A lysine on one helix of the target, a P-II family nitrogen regulator from a Deltaproteobacteria bacterium, meets both chains of the starting antibody Fv: it lies against a heavy-chain leucine and pairs its charge with light-chain aspartates. All structures and binding outcomes here come from a predictive model, and none has been measured in an assay.

Target: MKMIWAVVRWDRVDGIVQSLKATGVGGCTVSRCRGYGKEWHPYEPAIHGGHERLEIVVEDEQVNAVIDKIVRQAKTSLVGDGLIGVLDLERIIEIKNHIPRPS

Starting design: VH: EVQLVESGGGLVQPGGSLRLSCAASGFIFSRYNMSWVRQAPGKGLEWVSVIFNDGETLYADSVKGRFTISRHNSKNTLYLQMNSLRAEDTAVYYCARLALARAVWGQGTTVTVSS VL: DIVMTQSPSFLSASVGDRVTITCRASQGVYDDDVAWYQQKPGKAPKLLIYAASNLKSGVPSRFSGSGSGTEFTLTISSLQPEDFATYYCQQVDKKGIRTFGQGTKLEIK

The two are predicted to dock like this:
């Protein structure tokens, strides 16, 4: 399993989420964020929108296809398009159905 | 390993009702959209319905208003309630997880609608 | 709903032949999200290609997919005896509604 970590322009998030949902990708977490970097400026999301963070858990095989879906929605070819990272996941646990270990 | 096992098919008269079940295992069921796909004898595949991981549902026009898809996430089970059945609903019904490279199909269960 | 029309509906070919199956959509396919399935008699469909051109793990490299917009193709570069089956394309739209092509039956010549 991998997690795709992405930071994209706020107005591209809905298109990405709809693409992933329609195709049956297992879930996507969206959060507002603040930051700085080579392509970013410090910003207040409530005032200017800025960038948002996506976290998407995928199978290893699907990583490139999901990256392509994100890029198709997010790319303008201008400074500030954002960044995608790919992280290994050791395991994933669904809280609702997990039985805790005896103490 | 991922498995989908359909059950509940059978012979039913026109206007009758039938409920199909699909038992899922080997994956976190609640994270995935789940679909029903059917295939009439000698015909191609026809998508019937999807239930999203958030509980939203969509239906093919041919079944809208007559069929209801549902899920019970703690039982890892997908359902299809079929009402007002017609002869043209005769098909093998497949439970499917249609998720890019992770697509998985069950073996199918046969529904026959005839007098 | 987007109608997917496969061409040809029936194909007779010999082992070793190159085979191309085309699927045309009635309007542009959202995100070019087209899958190709193989189905043998009495069996559930088996995924070959997803997202137009991505080969499913474990599927032989003689299978390939291409296309964008309204036209998508499945190619088998050198037909093998186990490839005689029915093939379906499938699109998913931005709402999540899926439609299949009518199928292409590939038989031995």

Numbering runs sequentially along each chain. Antibody residues are labelled heavy or light, and all others belong to the target.

That lysine is Lys69, which forms a basic patch with Arg72. The site also includes Lys21, a stretch of accessible backbone from Thr23 to Gly26, and an acidic patch at Glu59 and Glu61. Each variant is built on and compared with the incumbent, the best design so far.

## Variant 1: heavy 32 and light 54

With heavy Y32N/light N54S, predicted affinity rises, and this becomes the incumbent. Heavy Tyr32 only grazes Gly24, as light Asn54 does Ala65, and neither replacement keeps a steady contact.

The gains lie elsewhere. Heavy Leu100 makes a backbone-to-backbone hydrogen bond with Thr23 and settles against Ala65, while heavy Arg97 pairs with Glu59, though some other contacts with Glu59 and Glu61 go. Smaller side chains may let CDR-H3 seat differently, but neither swap can be credited alone.

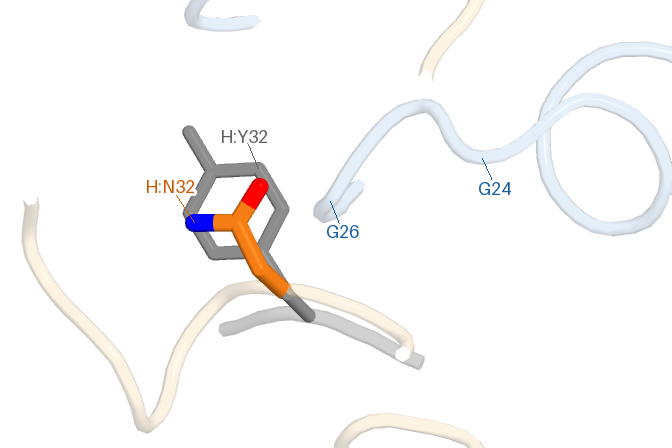
Heavy Y32N beside Gly24 and Gly26, with the old side chain gray, the new one orange and target residues blue. Throughout, dashed lines are the polar contacts of just the one model drawn; the text follows the consensus of the predictions, so the two can differ.

## Variant 2: heavy 97

Heavy R97V gives a better predicted binder and is carried forward. It gives up the salt bridge to Glu59, and the valine, at the base of CDR-H3, has no lasting target contact. However, heavy Arg102 now rests against Glu59, heavy Ala99 against Gly24 and heavy Asn53 against Gly26. A compact residue here plausibly helps the surrounding loops fit, outweighing the lost charge pair.

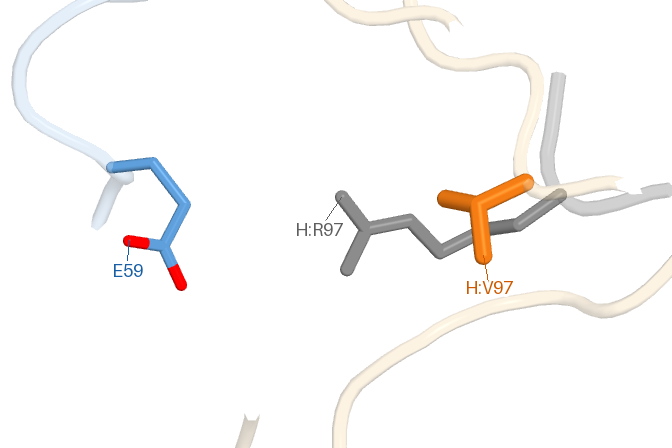
Heavy R97V, shown with Glu59.

## Variant 3: heavy 34 and light 98

Heavy M34L/light R98Y leaves predicted affinity about level, so the incumbent stays. Neither side chain at heavy 34 engages the target. In CDR-L3, the tyrosine loses the hydrogen bond from light Arg98 to the Thr23 backbone, and heavy-chain packing against Ile92, Lys21 and Gly26 lapses. The contacts do not explain why these losses cost so little.

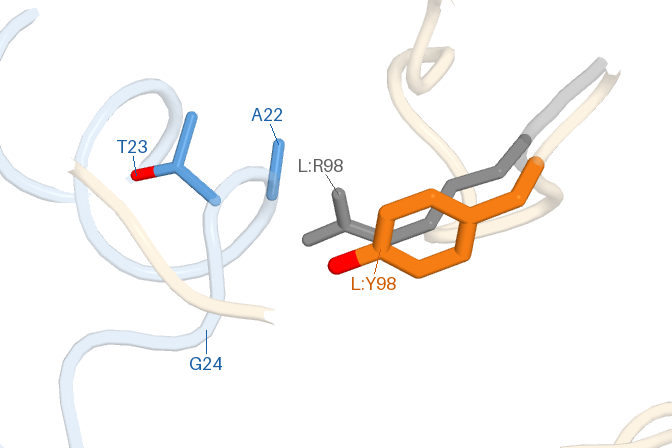
Light R98Y near Ala22, Thr23 and Gly24.

## Variant 4: heavy 100

After heavy L100R, predicted affinity falls sharply, and the swap is dropped. Heavy Leu100 nestles among Thr23, Ala65, Val66 and Lys69. Arginine keeps the backbone bond to Thr23 and adds a hydrogen bond to the Ala65 backbone, but it loses the packing against Thr23 and Val66 and brings a positive charge close to Lys69. Light Tyr30 also lets go of Gln18. Repulsion and a poorer nonpolar fit are the likely causes.

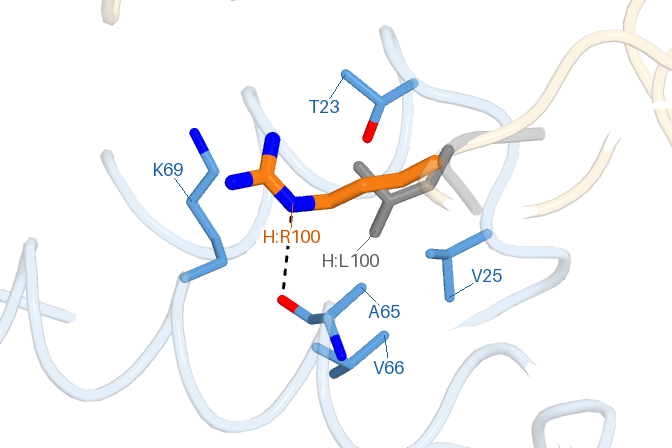
Heavy L100R among Thr23, Val25, Ala65, Val66 and Lys69.

## Variant 5: light 98

On its own, light R98Y is about as likely to bind as the incumbent, by the model, and is not kept. Tyrosine brushes Ala22 and Thr23 without replacing the arginine's hydrogen bond, and heavy Asp54 loses its salt bridge to Lys21. Neither interaction appears essential in this setting.

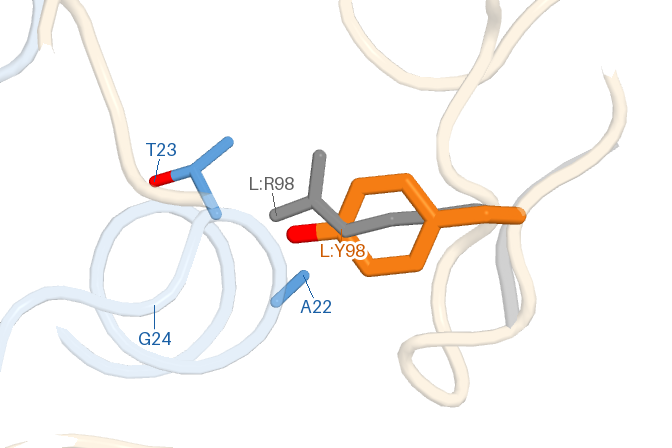
Light R98Y, shown with Ala22, Thr23 and Gly24.

## Variant 6: light 57 and 98

Light S57D/R98Y makes no clear difference to predicted affinity, and the incumbent stands. Light Ser57 has no steady contact in the incumbent, and aspartate there only skims Glu61, perhaps too lightly for the like charges to matter. The bond from light 98 to Thr23 is again lost without evident penalty.

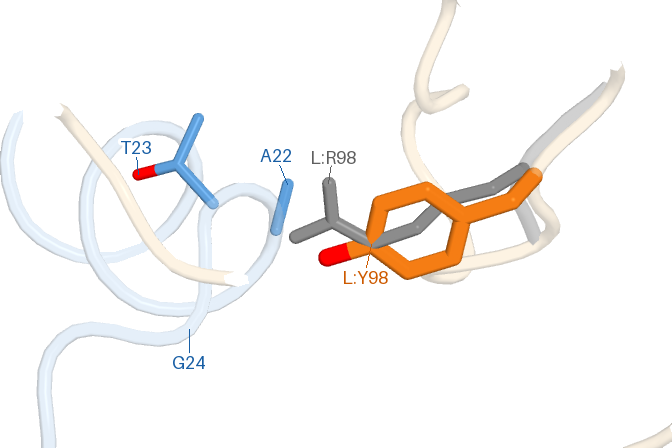
Light R98Y alongside Ala22, Thr23 and Gly24.

## Variant 7: heavy 53

Heavy N53D yields a comparable predicted binder and is set aside. The CDR-H2 asparagine lies against Gly26 and hydrogen-bonds to its backbone. Aspartate, similar in size but lacking a side-chain donor, makes only a glancing contact with Gly27. The Gly26 interaction therefore seems to contribute little.

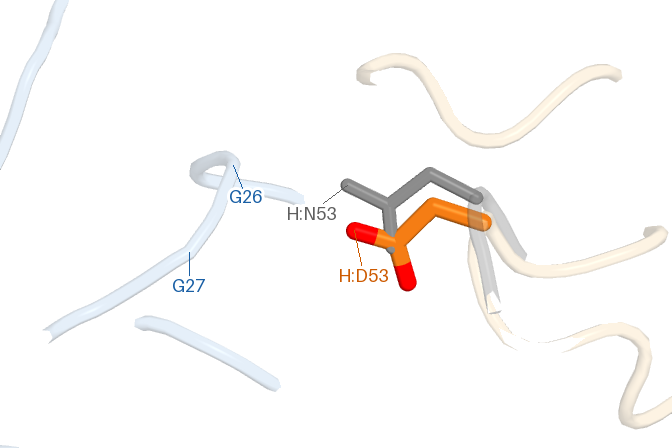
Heavy N53D next to Gly26 and Gly27.

## Variant 8: heavy 58 and light 30

Predicted affinity holds roughly steady with heavy L58Y/light Y30D, which is not adopted. Heavy 58 has no stable contact in either form. Light Tyr30 lies along Gln18 and Ser19 and hydrogen-bonds to both, whereas aspartate holds neither. This edge of the interface may be dispensable, although compensation by the heavy swap cannot be excluded.

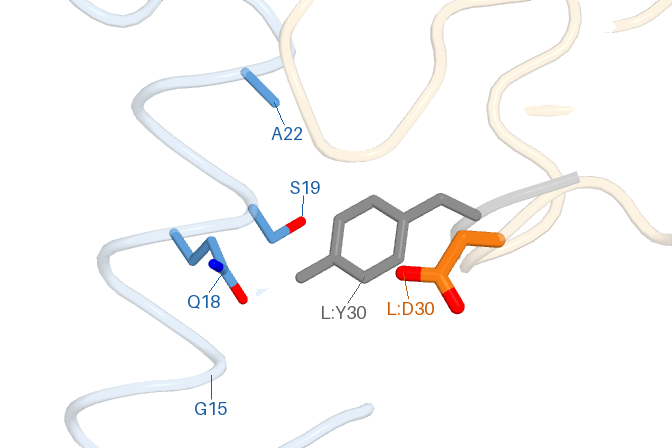
Light Y30D with Gly15, Gln18, Ser19 and Ala22.

## Variant 9: heavy 31 and light 54

Heavy R31K/light S54K roughly ties with the incumbent in predicted binding and does not replace it. Heavy Arg31 hydrogen-bonds to the Val57 backbone and leans on Val57 and Ile92. Lysine loses that bond and lies against Met1 and Val57, while heavy Ile28 picks up Ile92. Light Lys54 gains a salt bridge to Asp68. The gains and losses may cancel, or all may be small.

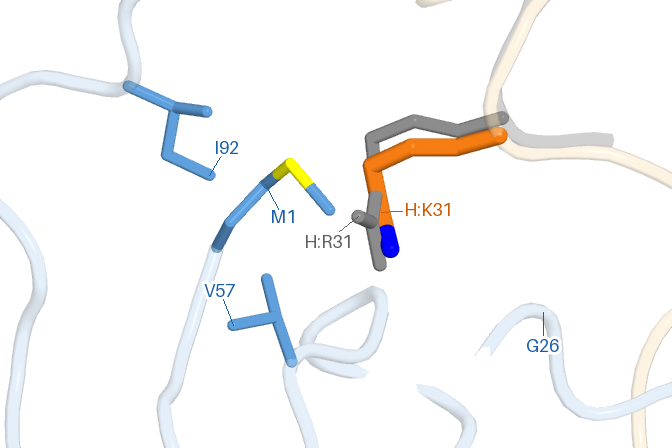
Heavy R31K near Met1, Gly26, Val57 and Ile92.

## Variant 10: light 92 and 96

Light V92A/G96Y is less likely to bind, by the model, and is discarded. Light Val92 sits against Thr23, but the shorter alanine only grazes Ala22. The new light Tyr96 reaches Gly24, while heavy Phe52 and heavy Asp54 lose Lys21. Either the lost valine packing or the added bulk in CDR-L3 could be responsible.

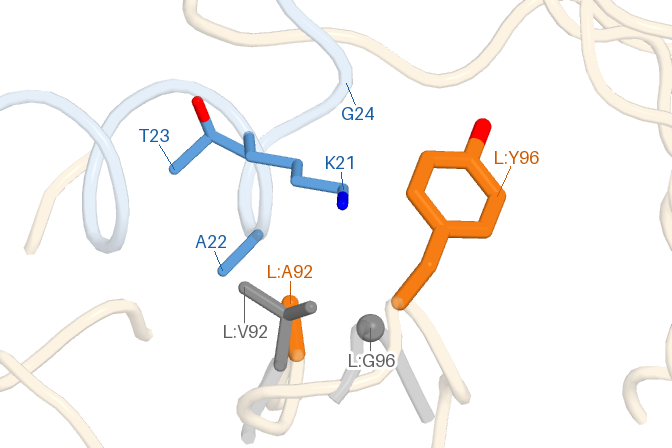
Light V92A/G96Y beside Lys21, Ala22, Thr23 and Gly24.

## Variant 11: heavy 99 and light 54

Heavy A99Q/light S54D makes a poorer predicted binder, so neither swap is kept. Heavy Ala99 fits against Gly24 and bonds to Gln62 through its own backbone. Glutamine hydrogen-bonds to both residues, though it needs more room. Light Asp54 places a negative charge near Asp68, where serine and lysine are tolerated. Repulsion is a reasonable explanation, but the glutamine may share the blame.

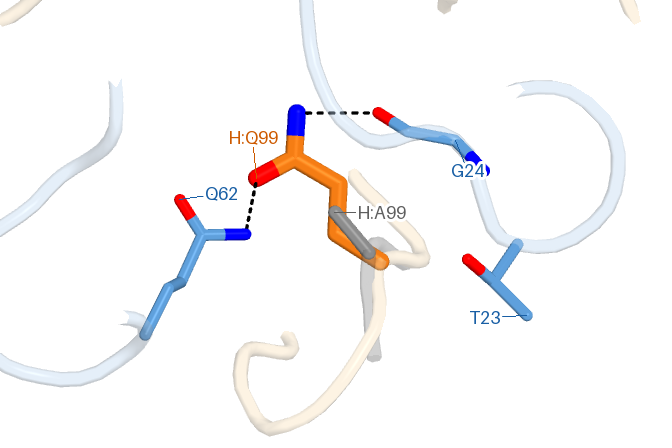
Heavy A99Q with Thr23, Gly24 and Gln62.

## Variant 12: heavy 52 and light 30

With heavy F52L/light Y30D, predicted affinity falls and the incumbent remains. Leucine still touches Lys21, as the phenylalanine does, and light Asp30 again gives up Gln18 and Ser19. This time light Asp31 also loses Ser19 and Lys69, with light Asp32 taking over the lysine. Since light Y30D is tolerated in variant 8, suspicion falls on the missing aromatic ring at heavy 52 or on the combination.

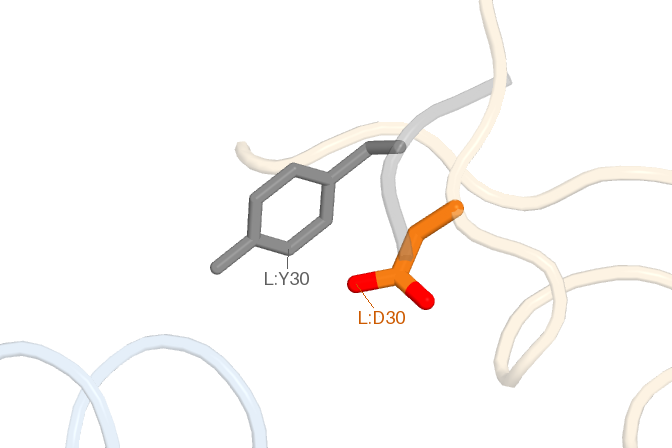
Light Y30D, with the old binder laid onto the new pose and no target residue close enough to draw.

## Variant 13: heavy 102

Heavy R102K leaves predicted binding essentially unchanged and is not carried forward. Both side chains stretch along Glu59, Glu61 and Gln62, and the salt bridge moves from Glu61 to Glu59. The acidic patch appears to accept either long, positively charged residue.

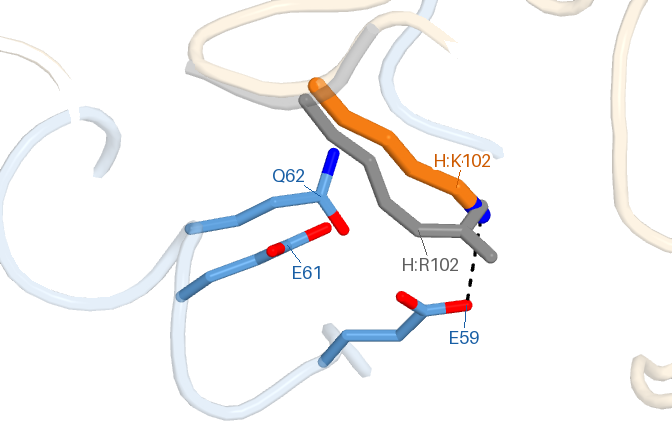
Heavy R102K beside Glu59, Glu61 and Gln62.

## Variant 14: heavy 31 and 98

Heavy R31N/L98Y is a far poorer predicted binder and is dropped. The short asparagine loses the arginine's hydrogen bond to Val57 and its packing against Val57 and Ile92, whereas lysine in variant 9 still lies against Val57. Heavy 98 only skims Thr23 and Gly24 before and after. Lost reach at heavy 31 fits the result, but tyrosine could also strain CDR-H3.

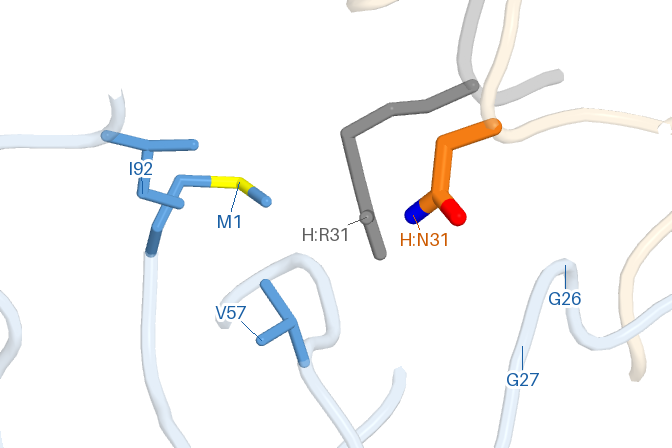
Heavy R31N with Met1, Gly26, Gly27, Val57 and Ile92.

## Variant 15: heavy 102 and light 50

Heavy R102Q/light Y50R brings a steep fall in predicted affinity and is rejected. Neutral glutamine loses the Glu61 salt bridge and keeps only faint contact with Glu59 and Gln62. At light 50, a framework position, arginine stays against Ala65 and adds a salt bridge to Asp68, while CDR-L1 loses contacts with Gln18 and Thr23. The new charge pair does not rescue the design, and either swap may do the harm.

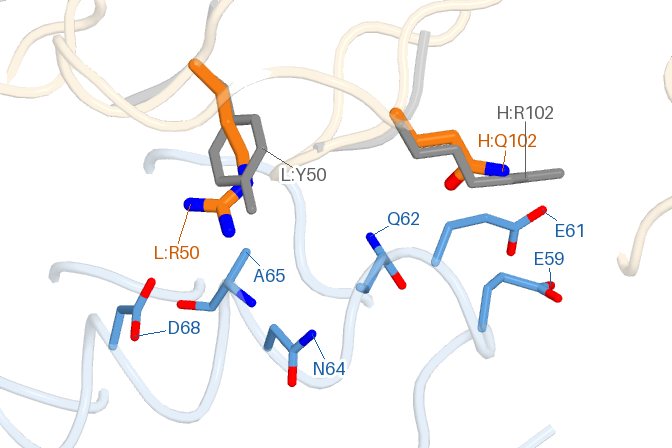
Heavy R102Q/light Y50R with Glu59, Glu61, Gln62, Ala65 and Asp68.

## Variant 16: light 94

Light K94F is neither clearly more nor less likely to bind, by the model, and the incumbent is retained. The lysine's packing against Gln18 gives way to a hydrogen bond from the phenylalanine's backbone, and light Tyr30 loses Gln18. Tolerance of such different residues suggests that this side chain matters little.

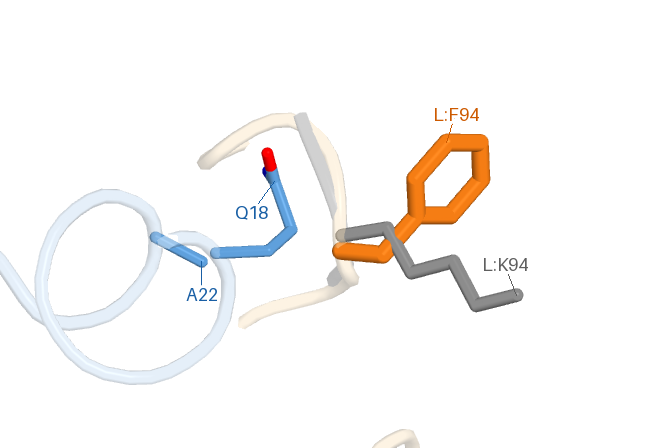
Light K94F near Gln18 and Ala22.

## Variant 17: heavy 102 and light 92

Heavy R102L/light V92E is much less likely to bind, by the model, and is not kept. Leucine retains Gln62 but loses Glu59 and Glu61. Glutamate replaces the valine's snug contact on Thr23 with a marginal one, and heavy Phe52 and heavy Asp54 lose Lys21. Both positions also change in earlier variants with lower predicted affinity, so both may matter, though neither effect is isolated.

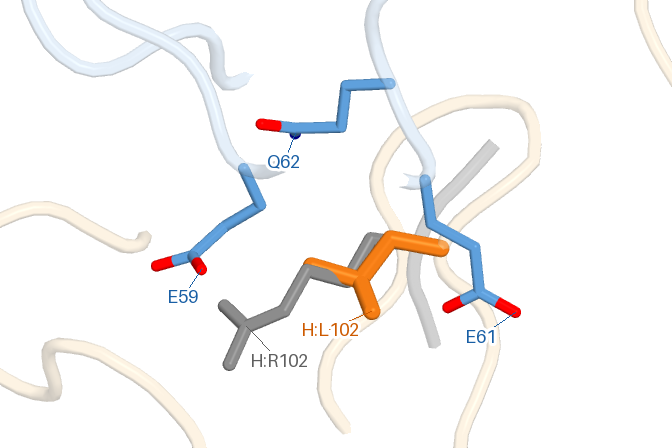
Heavy R102L, shown with Glu59, Glu61 and Gln62.

## The final design

The best design overall is variant 2, which carries heavy Y32N/R97V and light N54S. It is a far better predicted binder than the start, with moderate confidence in the modelled interface.

Final design: VH: EVQLVESGGGLVQPGGSLRLSCAASGFIFSRNNMSWVRQAPGKGLEWVSVIFNDGETLYADSVKGRFTISRHNSKNTLYLQMNSLRAEDTAVYYCAVLALARAVWGQGTTVTVSS VL: DIVMTQSPSFLSASVGDRVTITCRASQGVYDDDVAWYQQKPGKAPKLLIYAASSLKSGVPSRFSGSGSGTEFTLTISSLQPEDFATYYCQQVDKKGIRTFGQGTKLEIK

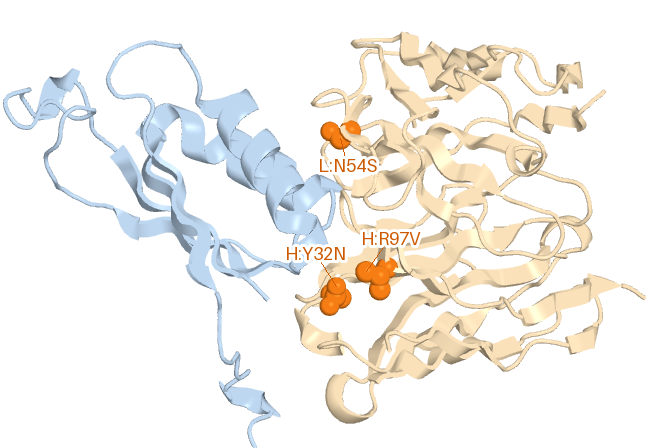
The whole final complex, with the target pale blue, the binder pale orange and side chains that differ from the start as orange spheres.

## What the target wants

Most clearly, the predictions favor a nonpolar residue such as leucine at heavy 100, set among Thr23, Ala65, Val66 and Lys69. They also favor arginine or lysine at heavy 102, facing Glu59 and Glu61, although that charge is only ever removed alongside another swap. Paired swaps likewise suggest a long side chain at heavy 31 to reach Val57, valine at light 92 against Thr23, and an aromatic ring at heavy 52 beside Lys21.

Light Asp31, Asp32 and Asp33 complement Lys69 and Arg72, and heavy Asp54 and Glu56 complement Lys21, but no swap tests them directly. At heavy 97 the model prefers compact valine to arginine, apparently because neighboring residues then fit better.

The predictions argue against positive charge beside Lys69 and, less certainly, against negative charge beside Asp68, a neutral residue at heavy 102, or extra bulk at heavy 98, heavy 99 or light 96. They favor preserving the close fit around Thr23 and Gly24 over adding a hydrogen bond or salt bridge for its own sake.